# Mutational analysis of an antibody Fv against CinA

Target, CinA protein: MISKKKITISVAESCTGGLLGAAITSVPGSSEYFFGGVVTYSNDSKENILKVQKSSMMMNGAVSKETAESMASGVRELFGTDIAISITGIAGPGGGTDVKPVGLVWMGVSTKDGNFAKKFNFKGNRDKIRSSAVDSALRLLIETINDLG

Starting Fv, numbered sequentially along each chain: VH: DVQLQESGPSLVKPSQTLSLTCSVTGDSISAESLSWIRKFPGNRLEYMGYVKENGKTAYNPSLKSRISITRDTSKNQYYLDLNSVTTEDTATYYCANYFFQYWGQGTLVTVSA VL: DIVLTQSPATLSVTPGNSVSLSCRASQSGIMFIHWYQQKSHESPRLLIKFTAFRDSGIPSRFSGSGSGTDFTLSINSVETEDFGMYFCQQLFGKPRTFGGGTKLEIK

Predicted starting complex, target first:
């Protein structure tokens, strides 16, 4: 065993549409640590499934530090896992603004030590932004696991 | 893209401190952690440790009493100090980012009397 | 330490043929492994990340698979530029460790 205790993981996805879960499960045996995830593509699903506050999304937007942290906290509680990673962002080609451009992605992390989020600005078309987000989420997951030990 | 380059002495005497610098250029990702790795004669790779953006370090336990990894964010430079070297520390030393996507070209350090 | 045992130590192949390189971990609980190529007088190059995903710019003839303690790097239709050393790596145990390497050489 790498550690005294097996680490468990869950994910919450929006703009990646399930690609993160697919990436994790593409490796056979991932069921030993990956409990599952949800795709909360709409604001209503973020509220109803992950208990993200509607008022917070109205104030901060669905693509925000606050929403990413709430999504991660919500899915961690929903699956009862040690770590949760969330992704919310603007994959394009539309949907961006001057303040929140296409390629803006927030990723939330929830652990026993609390919640935090990281901001990313990916380049390229919709496919490239989504695949870059999955790659960065997996890197963030590894970093988070290493920091827990 | 990011470019990494190691620099420092190529010859160090036993019992001295081996000191190397990793310079990072073209970096739009200066927030990443930086790792040191060495390759011994016979092609064995050994992970040595890293320093995070916030200055936090993690070291290979086999080196923990002798190693120090530090950084200067104003210069985009990272430093390796390995104390009390022996001939067994002769290796090619690399710096690389946290996920080993970018590597320096490596610098051979020979420890010899 | 988690030991990664790579086999074979040396693999001789005629260009155009396909090969598989093995990496076996001494312990379970490794979620992902990475694969690196190192040619003579060059630095290691990341080939496969997260067990199965090619890094940017890596030709499609390279692929990775495996789980638990057994991982494989496959190269379909080996080209002359592919000869060199191949290393696997785990990032979950402390310390992080590399395998002993497989040398891919012309037959």
């Amino acid at each position: 065993m790498i550690s005294k205790k097996k680490i468990t993981i869950s994910v919450a996805e929006s703009c990646t549409g399930g690609l993160l879960g697919a990436a994790i499960t593409s490796v056979p045996g991932s069921s030993e640590y990956f409990f599952g995830g949800v795709v909360t593509y709409s604001n209503d699903s973020k509220e109803n499934i992950l208990k993200v506050q509607k008022s917070s999304m109205m104030m901060n937007g669905a693509v925000s530090k606050e929403t990413a942290e709430s999504m991660a906290s919500g899915v961690r509680e929903l699956f009862g896992t040690d770590i949760a990673i969330s992704i919310t962002g603007i994959a394009g080609p539309g949907g961006g603004t001057d303040v929140k451009p296409v390629g803006l992605v927030w990723m939330g992390v929830s652990t026993k030590d609390g919640n935090f989020a990281k901001k990313f600005n990916f380049k390229g078309n919709r496919d490239k932004i989504r695949s870059s987000a999955v790659d960065s989420a997996l890197r963030l997951l590894i970093e988070t696991i290493n920091d827990l030990g | 893209d990011v470019q990494l380059q190691e620099s420092g002495p190529s010859l160090v005497k036993p019992s001295q401190t081996l000191s190397l610098t990793c310079s990072v250029t073209g970096d739009s990702i200066s927030a990443e952690s930086l790792s040191w790795i060495r390759k011994f004669p016979g092609n064995r790779l050994e992970y040595m440790g890293y320093v995070k953006e916030n200055g936090k370090t993690a070291y290979n336990p086999s080196l923990k009493s002798r190693i120090s990894i530090t950084r200067d964010t104003s210069k985009n430079q990272y430093y390796l100090d390995l104390n009390s070297v022996t001939t067994e520390d002769t290796a090619t030393y690399y710096c690389a980012n946290y996920f080993f996507q970018y590597w320096g070209q490596g610098t051979l350090v020979t420890v010899s009397a | 330490d988690i030991v990664l045992t790579q086999s074979p130590a040396t693999l001789s192949v005629t260009p155009g043929n396909s090969v598989s390189l093995s990496c076996r971990a001494s312990q379970s609980g490794i979620m992902f492994i990475h694969w690196y190529q190192q040619k003579s007088h060059e630095s290691p190059r990341l080939l496969i990340k997260f067990t199965a995903f090619r890094d940017s710019g890596i030709p499609s003839r390279f692929s990775g698979s495996g789980s638990g303690t057994d991982f494989t790097l496959s190269i379909n239709s080996v080209e002359t530029e592919d000869f060199g050393m191949y290393f696997c790596q785990q990032l979950f145990g402390k310390p992080r460790t590399f395998g002993g390497g497989t040398k891919l050489e012309i037959k």

Every statement about binding was inferred from computed structures, and neither structures nor outcomes were measured.

## Round 1: heavy-chain F99W, light-chain T51V

Heavy-chain F99W (CDR-H3) with light-chain T51V (CDR-L2) was predicted to destabilize the complex. The tryptophan kept the phenylalanine's contacts with CinA R139 and I142 and extended to E143, while the valine lay against CinA V27 as the threonine had. These contacts did not explain the loss. The starting Fv remained the parent sequence.

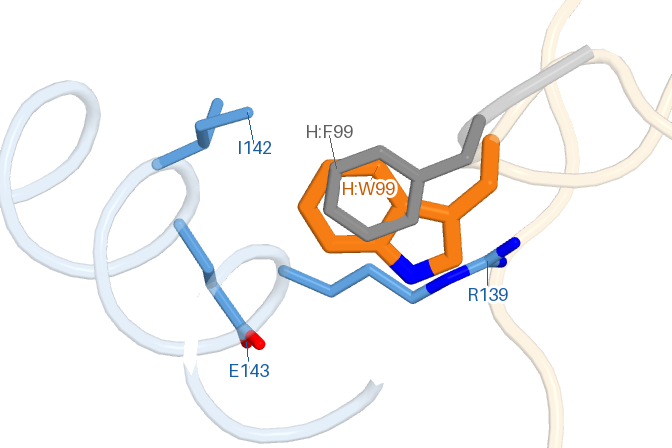
Heavy-chain F99W, with the old side chain in gray, the new one in orange, and CinA R139, I142 and E143 in blue. Only one of the repeated predictions is pictured each time, with dashes for its possible hydrogen bonds; the discussion ignores those that don't recur across predictions.

## Round 2: heavy-chain F99P, light-chain R96E

Pairing heavy-chain F99P with light-chain R96E (CDR-L3) was predicted to be severely damaging. Proline still met CinA R139 and I142, and light-chain position 96 only grazed CinA N146 with either charge. Losing the aromatic ring, constraining the loop or reversing the charge could each have contributed. Neither mutation was kept.

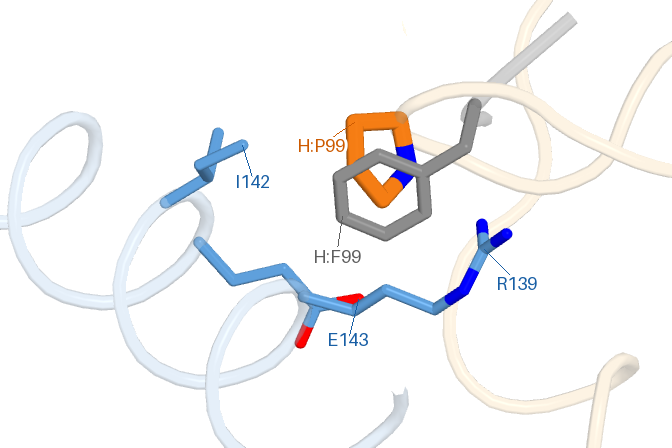
Heavy-chain F99P beside CinA R139, I142 and E143.

## Round 3: light-chain G29D/G93W

Light-chain G29D/G93W, in CDR-L1 and CDR-L3, was predicted to destabilize the complex and was discarded. The glycines had made little or no target contact, and the aspartate and tryptophan only brushed CinA K4 and K5, respectively. The new side chains may have restricted the loops while adding little interface.

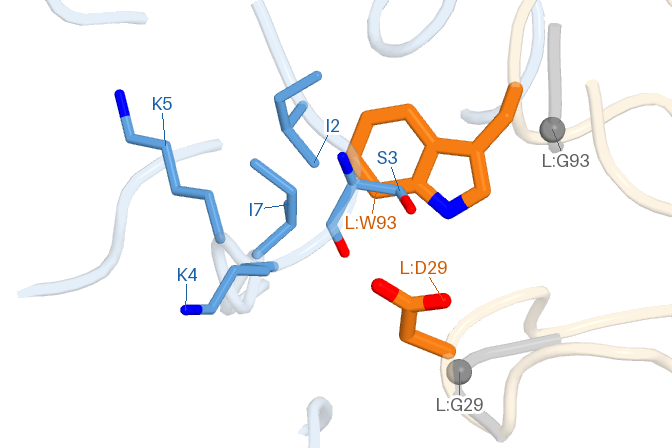
Light-chain G29D/G93W near CinA I2, K4 and K5.

## Round 4: light-chain S28F/R96G

Light-chain S28F/R96G was predicted to be damaging, leaving the parent sequence unchanged. In CDR-L1, the phenylalanine skimmed CinA S3 where the serine had made no lasting contact, and in CDR-L3 the glycine gave up a marginal contact with CinA N146. Such small changes offered no clear explanation.

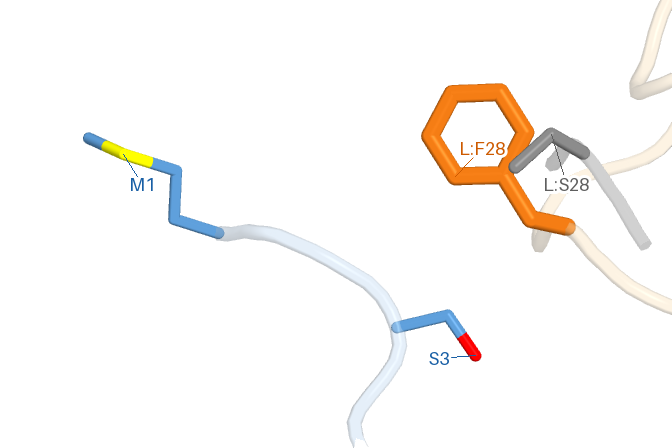
Light-chain S28F near CinA M1 and S3.

## Round 5: heavy-chain F99W/Q101D

Heavy-chain F99W/Q101D, both in CDR-H3, was predicted to stabilize the complex and became the parent sequence. The aspartate turned the glutamine's hydrogen bond to CinA R139 into a salt bridge, and the tryptophan again spanned CinA R139, I142 and E143. Because F99W had also appeared in the unfavorable round 1, the charge pairing was a plausible source of the gain, although neither mutation was tested alone.

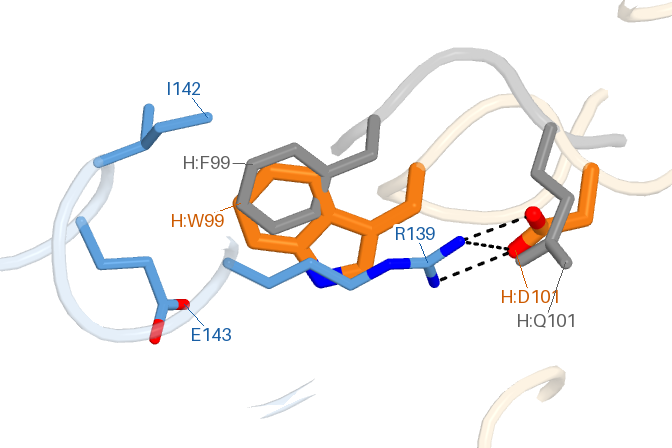
Heavy-chain F99W/Q101D with CinA R139, I142 and E143.

## Round 6: heavy-chain W99V, light-chain T51S

Heavy-chain W99V with light-chain T51S was predicted to destabilize the complex strongly. Valine kept contact with CinA R139 but lost I142 and E143, serine scarcely reached CinA V27, and the Fv shifted on the target. The smaller side chains probably left nonpolar surface less well covered. Both were dropped.

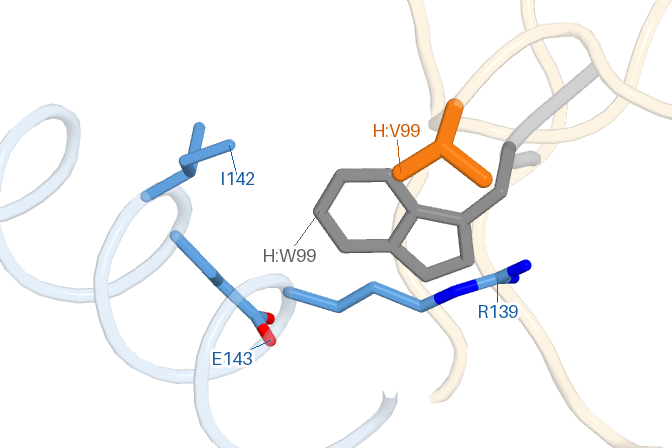
Heavy-chain W99V beside CinA R139, I142 and E143.

## Round 7: heavy-chain W99Y, light-chain K94S

Severe damage was predicted for heavy-chain W99Y with light-chain K94S (CDR-L3), and the parent sequence stood. The tyrosine hydrogen-bonded to CinA E143 and the R139 backbone but lost contact with I142, while the serine lacked the lysine's faint contact with CinA N146. The polar bonds may not have compensated for the lost hydrophobic packing, though K94S could have shared the cost.

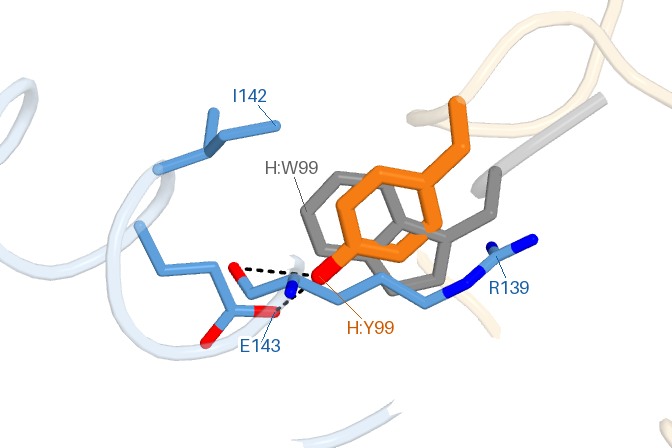
Heavy-chain W99Y with CinA R139, I142 and E143.

## Round 8: light-chain I30M/T51V/F92R/K94R

Light-chain I30M/T51V/F92R/K94R was predicted to be damaging and was not retained. Unlike the isoleucine, light-chain M30 (CDR-L1) reached CinA I7, I9, Y33 and I145, but its neighbor M31 lost the latter two, making this partly an exchange. In CDR-L3, R92 kept the phenylalanine's contact with CinA I145 but not I142, and R94 formed a salt bridge with CinA D147. The valine stayed against CinA V27. The added contacts apparently did not offset the costs of the combination.

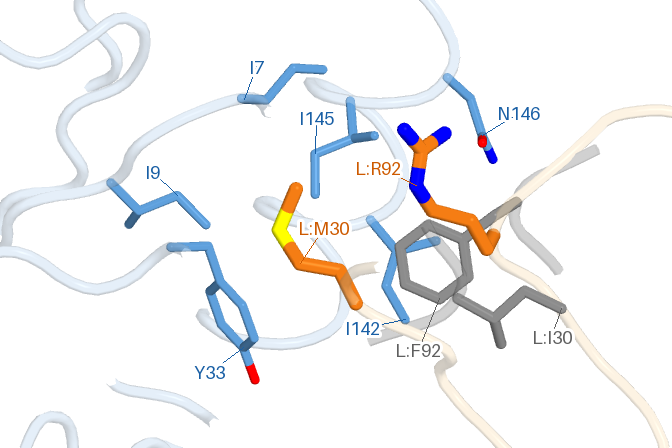
Light-chain I30M/F92R among CinA I7, I9, Y33, I142 and I145.

## Round 9: light-chain I30M/L91T/F92R/G93T

Light-chain I30M/L91T/F92R/G93T was predicted to be advantageous, and all four mutations entered the parent sequence. In CDR-L3, T91 preserved the leucine's backbone hydrogen bond to CinA N146, and R92 again rested on CinA I145. Light-chain M30 and T93 made no lasting target contact. Elsewhere, heavy-chain W99 gained a hydrogen bond to CinA E143, while light-chain F50 lost contact with CinA D135 and I142. Since round 8 shared I30M/F92R, the difference lay in the accompanying mutations, perhaps through loop shape.

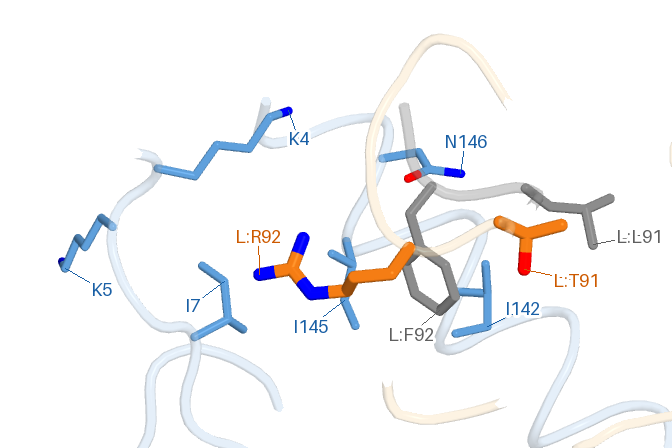
Light-chain L91T/F92R near CinA I142, I145 and N146.

## Round 10: light-chain A52N/F53R

In CDR-L2, light-chain A52N/F53R was predicted to stabilize the complex and was carried forward. The asparagine hydrogen-bonded to CinA S26, where the alanine had made no lasting contact. The arginine traded the phenylalanine's contact with CinA A23 for a salt bridge with D135, a hydrogen bond to the S131 backbone and packing against V134. Its long aliphatic stem and charged tip appeared to suit this mixed helical surface, although either mutation could have supplied the gain.

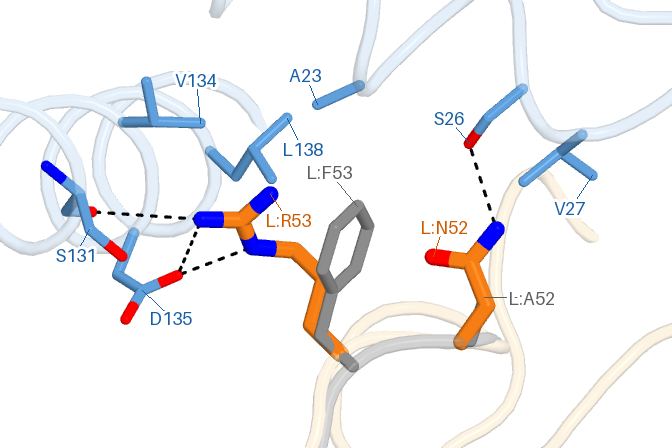
Light-chain A52N/F53R with CinA A23, S26, S131, V134 and D135.

## Round 11: heavy-chain W99R, light-chain Q27F

Heavy-chain W99R with light-chain Q27F (CDR-L1) was predicted to be highly damaging and was rejected. The arginine hydrogen-bonded to CinA S136 but lost I142 and E143 and placed a positive charge beside R139. The Fv moved, and heavy-chain D101 lost its salt bridge. The phenylalanine merely gave up the glutamine's glancing contact with CinA M1, so repulsion and lost packing at heavy-chain position 99 were the likelier causes.

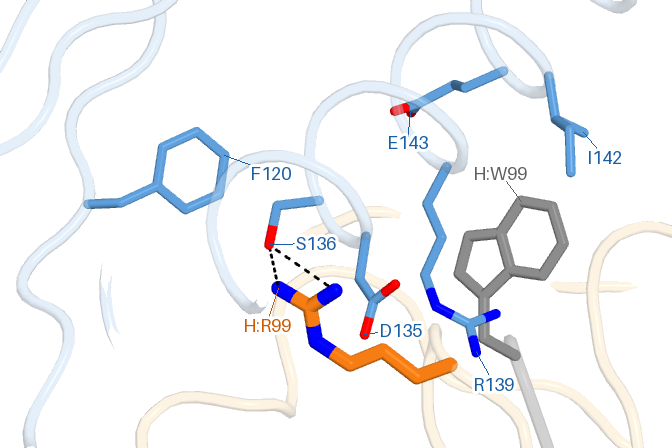
Heavy-chain W99R among CinA S136, R139, I142 and E143.

## Round 12: light-chain T51P/R92S

Destabilization was predicted for light-chain T51P/R92S, so the parent sequence was kept. Proline had only a tenuous hold on CinA V27, and serine lost the arginine's contact with CinA I145. Light-chain M31 also separated from CinA I142 and I145. Despite some new contacts nearby, looser hydrophobic packing may have accounted for the result.

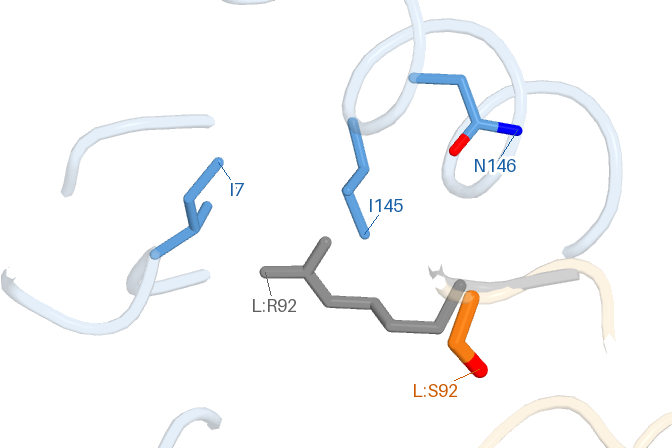
Light-chain R92S near CinA I7, I145 and N146.

## Round 13: heavy-chain Y98T, light-chain T51I

Heavy-chain Y98T (CDR-H3) with light-chain T51I was predicted to be tolerated, with essentially no change, and did not replace the parent sequence. The threonine retained little of the tyrosine's contact with CinA E143, while the isoleucine maintained packing against CinA V27. Light-chain M30 gained hydrophobic contacts as M31 lost some. The mutations may each have been neutral or may have offset one another.

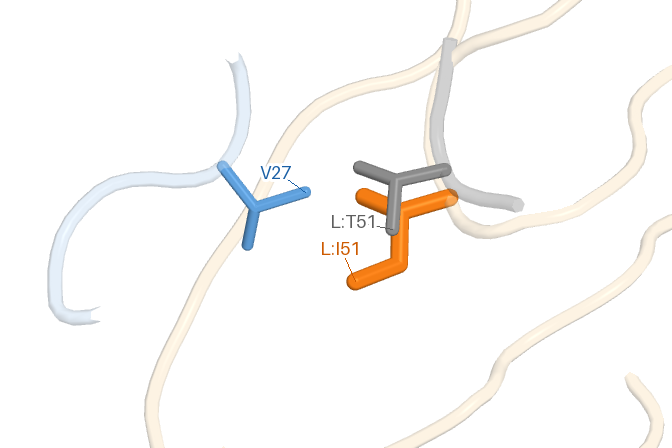
Light-chain T51I beside CinA V27.

## Round 14: light-chain K49V/F50Y

Light-chain K49V/F50Y, where the framework meets CDR-L2, was predicted to destabilize the complex and was not adopted. The valine removed a positive charge near CinA R139 but also the salt bridge with D135. The tyrosine kept CinA L138, left R139, lay against I24, V27 and I142, and hydrogen-bonded to Y33 and the I24 backbone. The Fv also shifted, and this or the lost salt bridge may have outweighed the new bonds.

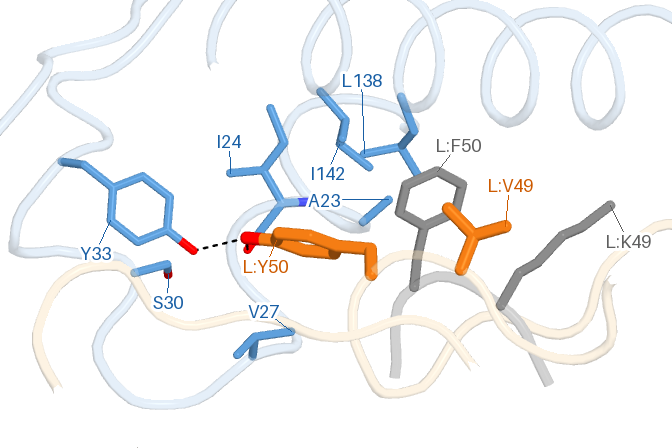
Light-chain K49V/F50Y with CinA I24, V27, Y33, L138 and I142.

## Final design and target preferences

The best design came from round 10 and was predicted to form a far more stable complex than the starting Fv, with a confidently modelled interface. It carried heavy-chain F99W/Q101D and light-chain I30M/A52N/F53R/L91T/F92R/G93T.

Final Fv: VH: DVQLQESGPSLVKPSQTLSLTCSVTGDSISAESLSWIRKFPGNRLEYMGYVKENGKTAYNPSLKSRISITRDTSKNQYYLDLNSVTTEDTATYYCANYWFDYWGQGTLVTVSA VL: DIVLTQSPATLSVTPGNSVSLSCRASQSGMMFIHWYQQKSHESPRLLIKFTNRRDSGIPSRFSGSGSGTDFTLSINSVETEDFGMYFCQQTRTKPRTFGGGTKLEIK

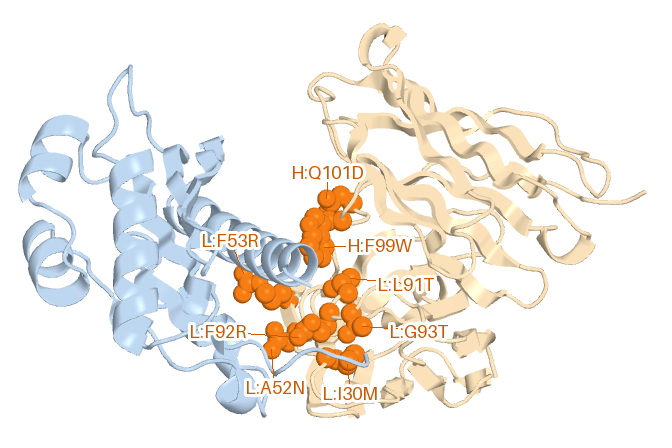
The final complex, with CinA in pale blue, the Fv in pale orange and side chains that differ from the start as orange spheres.

The predictions favored a binder that covered CinA's hydrophobic patch (V27, Y33, L138, I142 and I145) and complemented the charges beside it. In the heavy chain, this meant a broad tryptophan at position 99 across CinA R139, I142 and E143, an acid at 101 facing R139, and a lysine at 52 facing D147. In the light chain, nonpolar M31, F32 and F50 covered the patch, with a branched side chain at 51 against CinA V27. Basic light-chain K49 and R53 paired with CinA D135, while light-chain N52 and the T91 backbone hydrogen-bonded to CinA S26 and N146, respectively.

The predictions disfavored combinations that put proline, valine, tyrosine or arginine at heavy-chain position 99, put serine or proline at light-chain position 51, or removed light-chain K49 or R96. Bulky additions at the rim brought no predicted benefit, and new hydrogen bonds did not rescue variants that lost packing between heavy-chain position 99 and CinA I142. Because mutations were always made together, these preferences for individual positions remained inferences.